Editing a nanobody against a Snodgrassella DUF3168 domain-containing protein

The starting design was a 124-residue nanobody that met a partly helical face of the target, a DUF3168 domain-containing protein from Snodgrassella, through its CDR2 and CDR3 loops. All structures and effects on binding described here were computed rather than measured.

Target sequence: MEEVAIFYSLIKDLCGGRVYPDIIPVQNKATDPAMWPAIRYLVVSGQVEQTNCYQAFNPRIQIDIYANTPQERMQCVQQVMDTLQDSKEEIDCVLKTAPFSAYDIDRQKYQATFDYMIF

Starting nanobody: QVQLQESGGGLVQAGGSLRLSCAASGRTDKVKAMGWFRQAPGKEREFVATVDLRYGDTVYADFVKGRFTLSRDNAKNMVYLQMNSLKPEDTAVYYCGAGRYPGGRSDPNAIAYWGQGTQVTVSS

Computed backbone of the complex, before any changes:
């Protein structure tokens, strides 16, 4: 989708440039501190907009951030949110959920999750 | 408008070091990222290193391999590129670039302001 490509282009260099669709490609290097922080994003749902002459799909994007420390996690969350807020001329997006913080046991990383709707 | 002035280029032997400087002036409140790009004769301008001026994180091109370090002085609106272990293939004009957004700052097409460049020549 064009909107998702624009979204990626606005965040691709944030949090050290480790931004991936769907899956973070760690393979055998998950314990390497240089693999983190990392962002993955995916389209999880969306809204259908219909008028007499117009039909559009407004994707909902889930963003997951994984970091070595809680401070690094929070800095990445803030960087993403600030960047999208400042980019309103490039993309029409709205934060749909407050960032939810957790510890990801499988990756052994501090995680944050939040969603944007893109119009 | 934002003006960028590079300095610190020159001639150096392979294995040597140089430190490039870039000073930003004008409407610097609109600048969210700064960094370095380079262009060798007959080649396209390529990404070297950039920094998010608010959060301080850097992104480096793969060919840097730890040889270059980008740093900044926000009080002076300056960024610096410390270039170590220089190779003849690093010979190029190095351009300071400034972006209005940090997210796409490694893409030359996302850079809003360019300096005039400084020549770096690495002899064998």
């Amino acid at each position: 989708m064009e909107e998702v490509a624009i979204f990626y282009s606005l965040i691709k260099d944030l949090c050290g440039g480790r931004v991936y669709p769907d899956i973070i490609p760690v393979q055998n290097k998950a314990t390497d501190p240089a693999m983190w922080p990392a962002i993955r994003y995916l389209v999880v749902s969306g809204q259908v907009e219909q008028t007499n002459c117009y039909q559009a799909f407004n994707p909902r994007i889930q963003i997951d951030i994984y970091a070595n420390t809680p401070q690094e996690r929070m800095q990445c969350v803030q960087q993403v949110m600030d960047t999208l807020q400042d980019s309103k001329e490039e993309i029409d997006c709205v934060l749909k959920t407050a960032p939810f913080s957790a510890y990801d046991i499988d990756r052994q990383k501090y995680q944050a999750t939040f969603d944007y709707m893109i119009f | 408008q934002v003006q960028l002035q590079e300095s610190g280029g020159g001639l150096v032997q392979a294995g040597g070091s140089l430190r490039l400087s870039c000073a930003a002036s004008g409407r610097t409140d609109k600048v969210k990222a700064m960094g370095w790009f380079r262009q060798a004769p007959g080649k396209e301008r390529e990404f070297v290193a950039t920094v998010d001026l608010r959060y301080g994180d850097t992104v480096y091109a793969d060919f840097v391999k730890g040889r270059f370090t980008l740093s900044r002085d926000n009080a002076k609106n300056m960024v610096y590129l410390q270039m170590n272990s220089l190779k003849p293939e690093d010979t190029a004009v190095y351009y300071c670039g400034a972006g209005r957004y940090p997210g796409g700052r490694s893409d030359p097409n996302a850079i809003a302001y360019w300096g005039q460049g400084t020549q770096v020549t690495v002899s064998s």

Numbering runs sequentially along each chain and follows no antibody scheme. The binder's CDR2 lay against the target helix carrying Q78, Q79 and D82. Binder D52 and D57 hydrogen-bonded to Q79, R54 and Y55 engaged D82, and V59 rested on the neighbouring target loop at D13 and G16. In CDR3, binder G103, R105 and S106 hydrogen-bonded to D13, while Y101 and P102 covered target L14, T83, S87 and E90. Each mutant carried one binder edit and was compared with the running best.

1. Once R to E at position 105 was adopted, the binder was predicted to hold the target more loosely. R105 in CDR3 had lain against target D13 and hydrogen-bonded with it, whereas the mutant could not be placed reliably. A negative charge so near that aspartate was probably repelled.

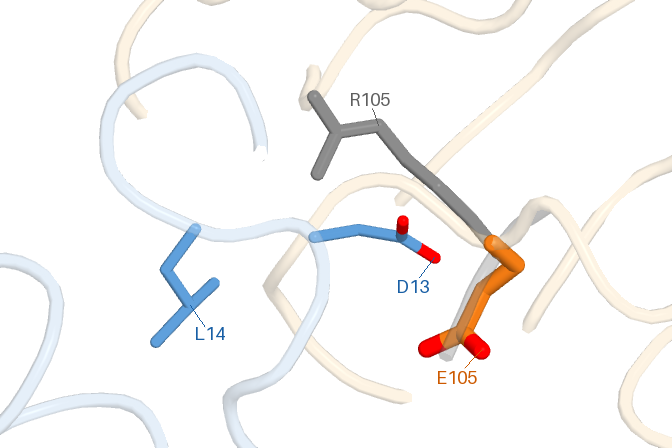
R to E at position 105, laid onto the earlier pose near target D13 and L14, with the old side chain gray, the new one orange and target residues blue. Here and below, any dashes link polar atoms that lie close in one sampled model; the discussion ignores those that don't recur across predictions.

2. With V to Q at position 59, the modelled complex was less stable. V59 in CDR2 had fitted against target D13 and G16. The mutant's position was uncertain, perhaps because a longer, polar side chain suited this close contact less well than a compact, nonpolar one.

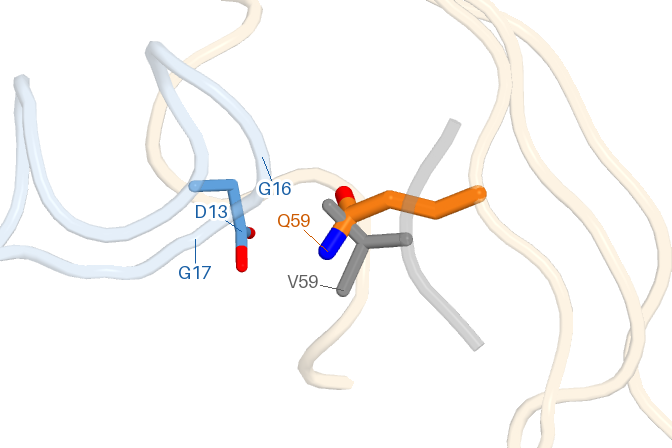
V to Q at position 59, with target D13, G16 and G17.

3. The mutant with T to Y at position 58 was expected to bind about as well as the running best. T58 only grazed target G16, and the tyrosine found no lasting contact, so this CDR2 side chain seemed to contribute little. The edit was not kept.

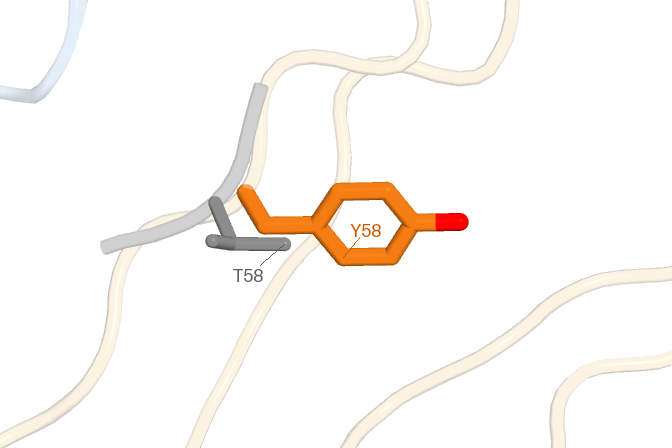
T to Y at position 58, with no target residue close enough to draw.

4. Predicted affinity following D to N at position 57 turned out lower. D57 had hydrogen-bonded to target Q79 and the backbone of G16, and the mutant had no dependable binding mode. Asparagine is similar in shape but uncharged, and may have been a poorer partner in those bonds.

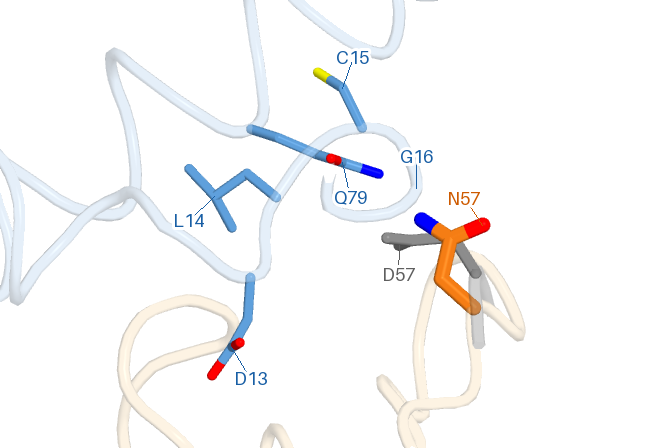
D to N at position 57, with target D13, L14, C15, G16 and Q79.

5. With D to F at position 57 in place, the binder was predicted to bind better. The aspartate's hydrogen bonds gave way to a ring nestled against target C15, Q75, C76 and Q79, and binder G104 gained a backbone hydrogen bond with target S9. Burying nonpolar surface between the target's loop and helix apparently outweighed the lost bonds, a compensation asparagine could not offer. This mutant became the running best.

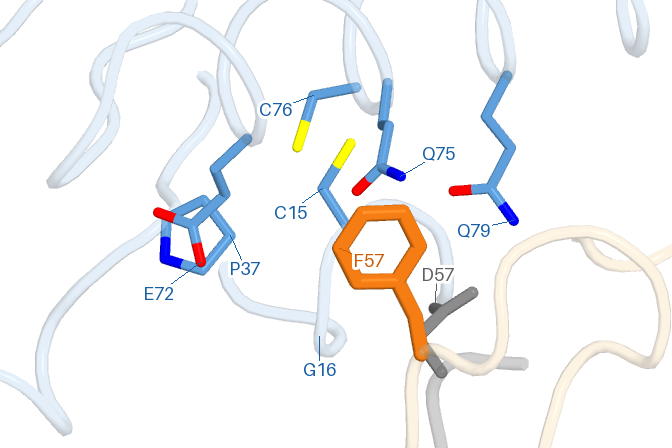
D to F at position 57, with target residues including C15, Q75, C76 and Q79.

6. The effect of G to D at position 103 was predicted to be much weaker binding. In the running best, this CDR3 glycine skimmed target S9, L10, D13 and L14. The mutant did not dock convincingly, suggesting too little room for a side chain, especially an acidic one beside D13.

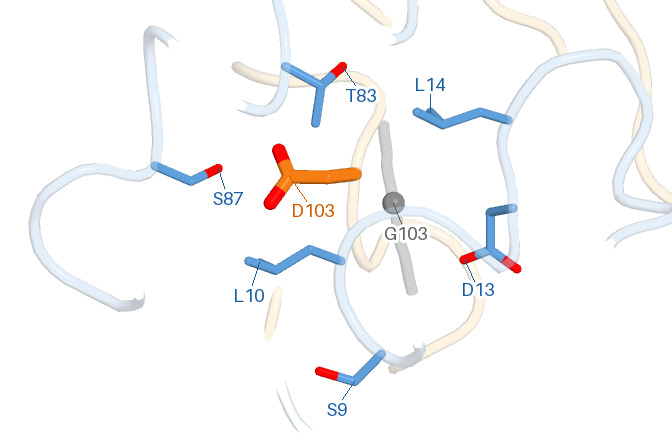
G to D at position 103, with target residues including S9, L10, D13 and L14.

7. Once D to N at position 52 was made, predicted binding became far looser. D52 had hydrogen-bonded to target Q79, and the mutant could not be positioned with confidence. The carboxylate may have been the better acceptor, or may have helped shape CDR2, but that contact alone did not explain so large a drop.

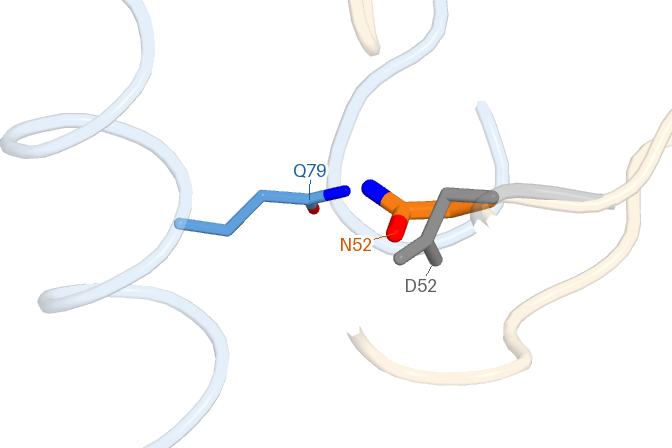
D to N at position 52, laid onto the earlier pose near target Q79.

8. With S to E at position 106, the computed complex was much less stable. S106 had hydrogen-bonded to target K12 and D13, also reaching D13 through its own backbone. No clear arrangement emerged for the mutant. Glutamate might have paired with K12, but was probably too long for the site and unwelcome beside D13.

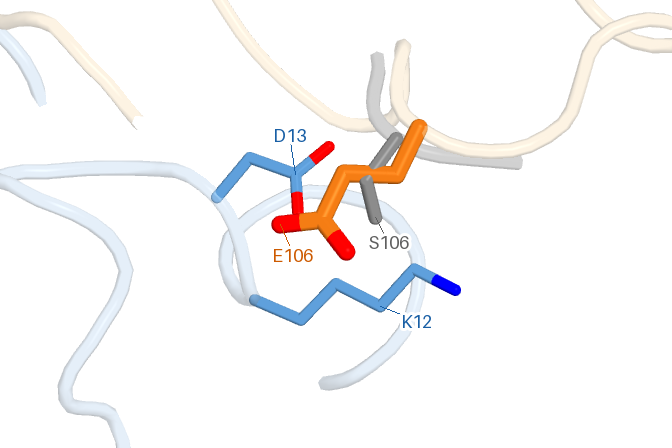
S to E at position 106, with target K12 and D13.

9. The mutant with Y to H at position 101 was expected to bind about as tightly as the running best. Y101 had leaned on target S87, while histidine only brushed L10, T83, S87 and E90, and binder G104 lost a backbone hydrogen bond to D13. Neither change seemed to matter much, and tyrosine stayed.

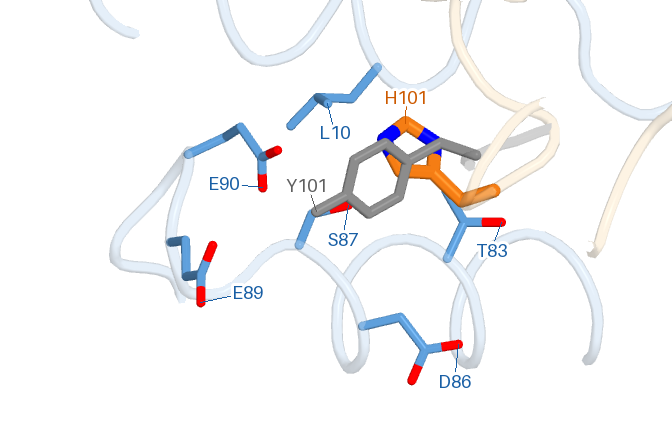
Y to H at position 101, with target residues including L10, T83, S87 and E90.

10. Modelled affinity following S to N at position 106 turned out far lower. The serine's bonds to target K12 and D13 gave way to an unresolved interface. Since neutral asparagine fared badly too, charge alone could not account for the glutamate result. The site appeared to need serine's small size and precisely placed hydroxyl.

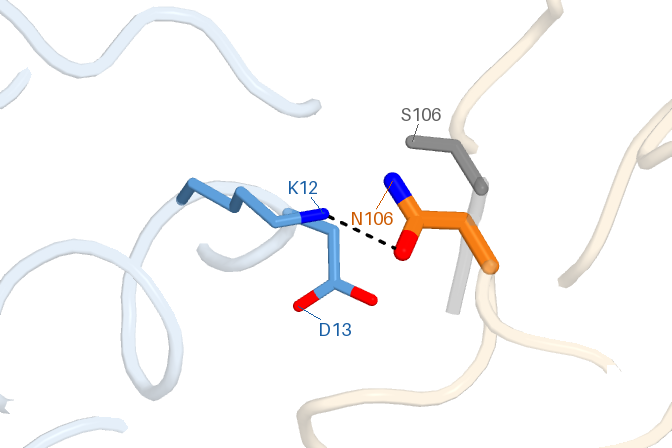
S to N at position 106, with target K12 and D13.

11. With Y to R at position 55 in place, the binder was predicted to bind much worse. Y55 had stretched along target Q75, Q78 and Q79 and hydrogen-bonded to D82. The mutant had no trustworthy placement. Although arginine could in principle pair with D82, it presumably could not replace a flat ring lying on the helix.

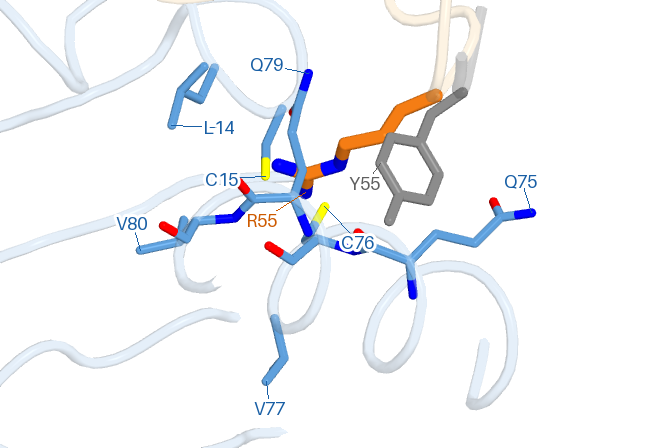
Y to R at position 55, laid onto the earlier pose near target residues including Q75, C76 and Q79.

12. The computed effect of T to L at position 58 was that binding got neither appreciably stronger nor weaker. Leucine, like threonine, only just reached target G16, and the backbone bond between binder G104 and target S9 was lost without evident cost. As with tyrosine, extra bulk here added nothing, and T58 stayed.

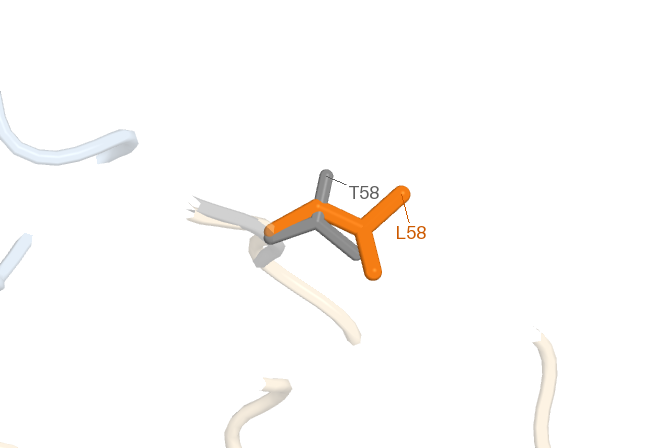
T to L at position 58, with no target residue within drawing range.

13. Once P to Y at position 102 was introduced, the binder was predicted to bind much as before. Proline had covered target L14 and T83, whereas tyrosine lay against Q79. Binder K32 gained a salt bridge with target D86, and G104 lost its backbone bond with S9. Gains and losses seemed to cancel, and the edit was not carried forward.

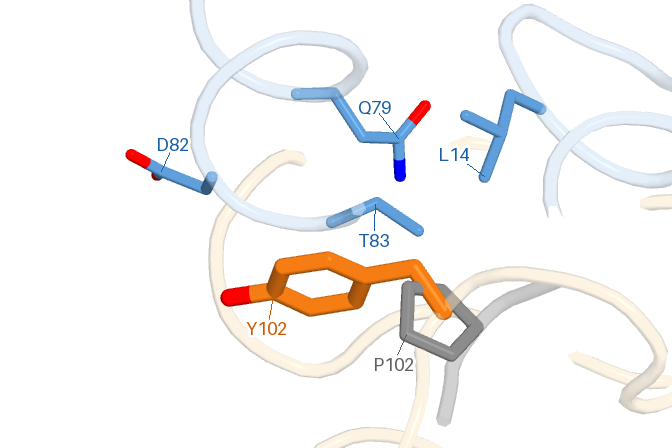
P to Y at position 102, with target L14, Q79, D82 and T83.

14. With F to H at position 57, the modelled complex was far less stable. Phenylalanine had filled the space among target C15, Q75, C76 and Q79, and the histidine mutant settled nowhere convincingly. A ring alone was evidently not enough, as the smaller, polar imidazole probably offered neither phenylalanine's nonpolar fit nor aspartate's bonding.

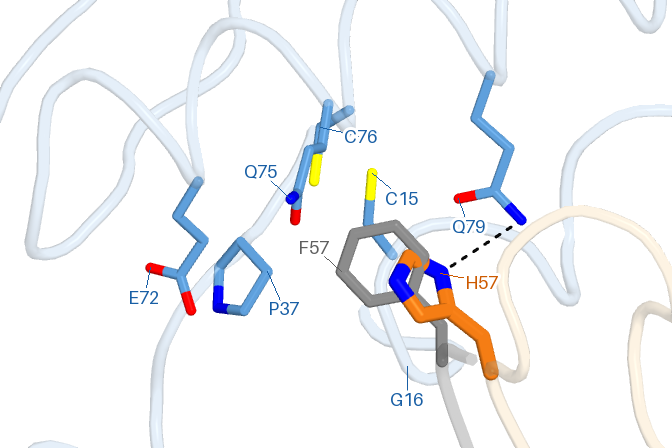
F to H at position 57, with target residues including C15, Q75, C76 and Q79.

15. The mutant with G to R at position 104 was expected to bind far more tightly than the running best. Glycine had offered only backbone hydrogen bonds, to target S9 and D13. Arginine lay along S9 and L10, hydrogen-bonded to S9 and formed a salt bridge with E90. Binder G103 and R105 also gained hydrogen bonds to the backbones of target D13 and C15, respectively, while P102 lost its contact with T83. The long, positive side chain appeared to suit a helix surface with an acid at its edge. This became the running best.

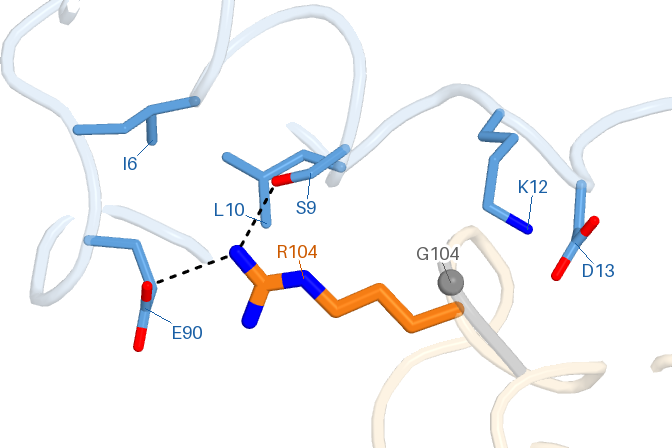
G to R at position 104, with target residues including S9, L10, D13 and E90.

16. Predicted affinity following R to K at position 54 was essentially unchanged. Lysine kept the salt bridge with target D82, suggesting that either positive side chain could serve. R54 was retained.

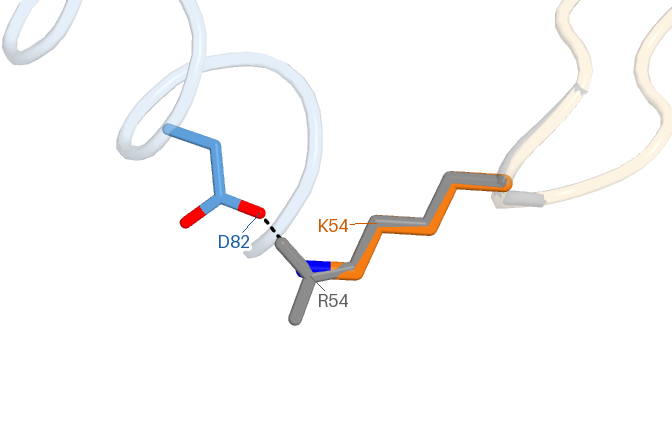
R to K at position 54, with target D82.

17. With R to S at position 105 in place, the binder was predicted to bind better. Serine kept the hydrogen bond from its own backbone to target D13, but gave up arginine's contact along D13 and its bonds to the backbones of D13 and C15. Meanwhile, binder V59 settled against target D13, and Y101 against S87. A small, neutral residue may have let both loops seat more closely, without the repulsion inferred for glutamate. This became the running best.

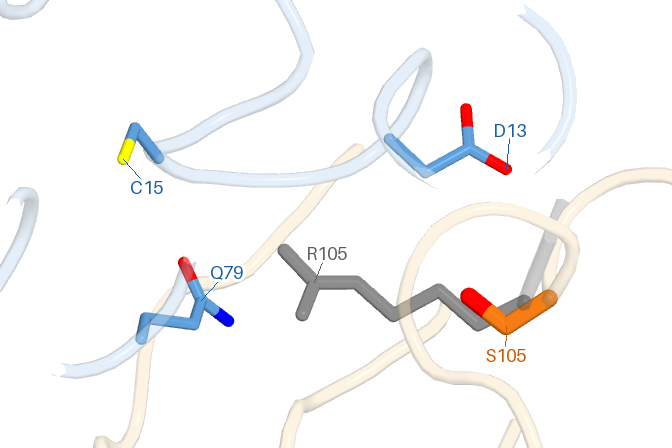
R to S at position 105, with target D13, C15 and Q79.

18. The expected effect of D to E at position 107 was little change in binding. D107 in CDR3 had scarcely reached target K12, while the longer glutamate lay against it and formed a salt bridge. That pair may have been too exposed to water to add much, and the edit was not kept.

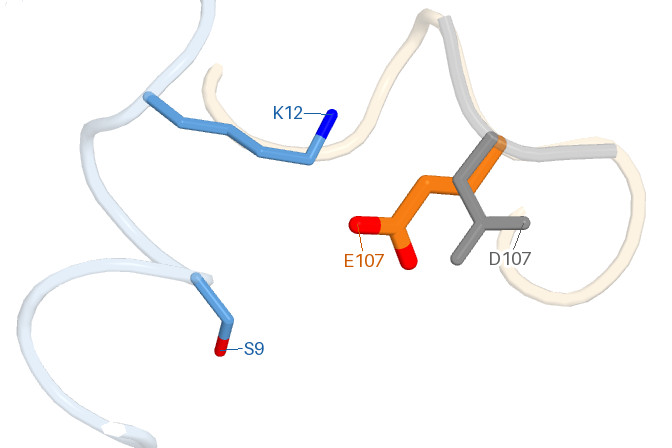
D to E at position 107, with target S9 and K12.

The best design overall came from mutant 17 and carried D to F at position 57, G to R at position 104 and R to S at position 105. It was predicted to bind far better than the starting design, with a confidently modelled interface that also included a salt bridge between binder R100 and target E89.

Final nanobody: QVQLQESGGGLVQAGGSLRLSCAASGRTDKVKAMGWFRQAPGKEREFVATVDLRYGFTVYADFVKGRFTLSRDNAKNMVYLQMNSLKPEDTAVYYCGAGRYPGRSSDPNAIAYWGQGTQVTVSS

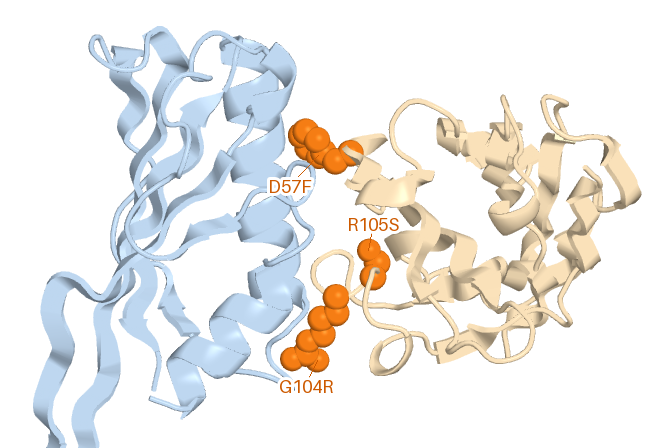
The whole final complex, with the target pale blue, the binder pale orange and side chains that differ from the start as orange spheres.

Against this target, the predictions favored a CDR2 with a nonpolar ring at binder position 57, set among target C15, Q75, C76 and Q79. Around it they favored aspartate at 52 for Q79, tyrosine at 55 along the helix, a positive charge at 54 for D82, and compact valine at 59. In CDR3 they favored arginine at 104 reaching target E90, with small residues (G103, S105 and S106) hydrogen-bonding to the loop at K12 and D13. Binder positions 58, 101, 102 and 107 tolerated the replacements tried but gained nothing from them. The predictions argued against acids at 103, 105 or 106, larger polar side chains at 59 or 106, asparagine at 52 or 57, histidine at 57 and arginine at 55.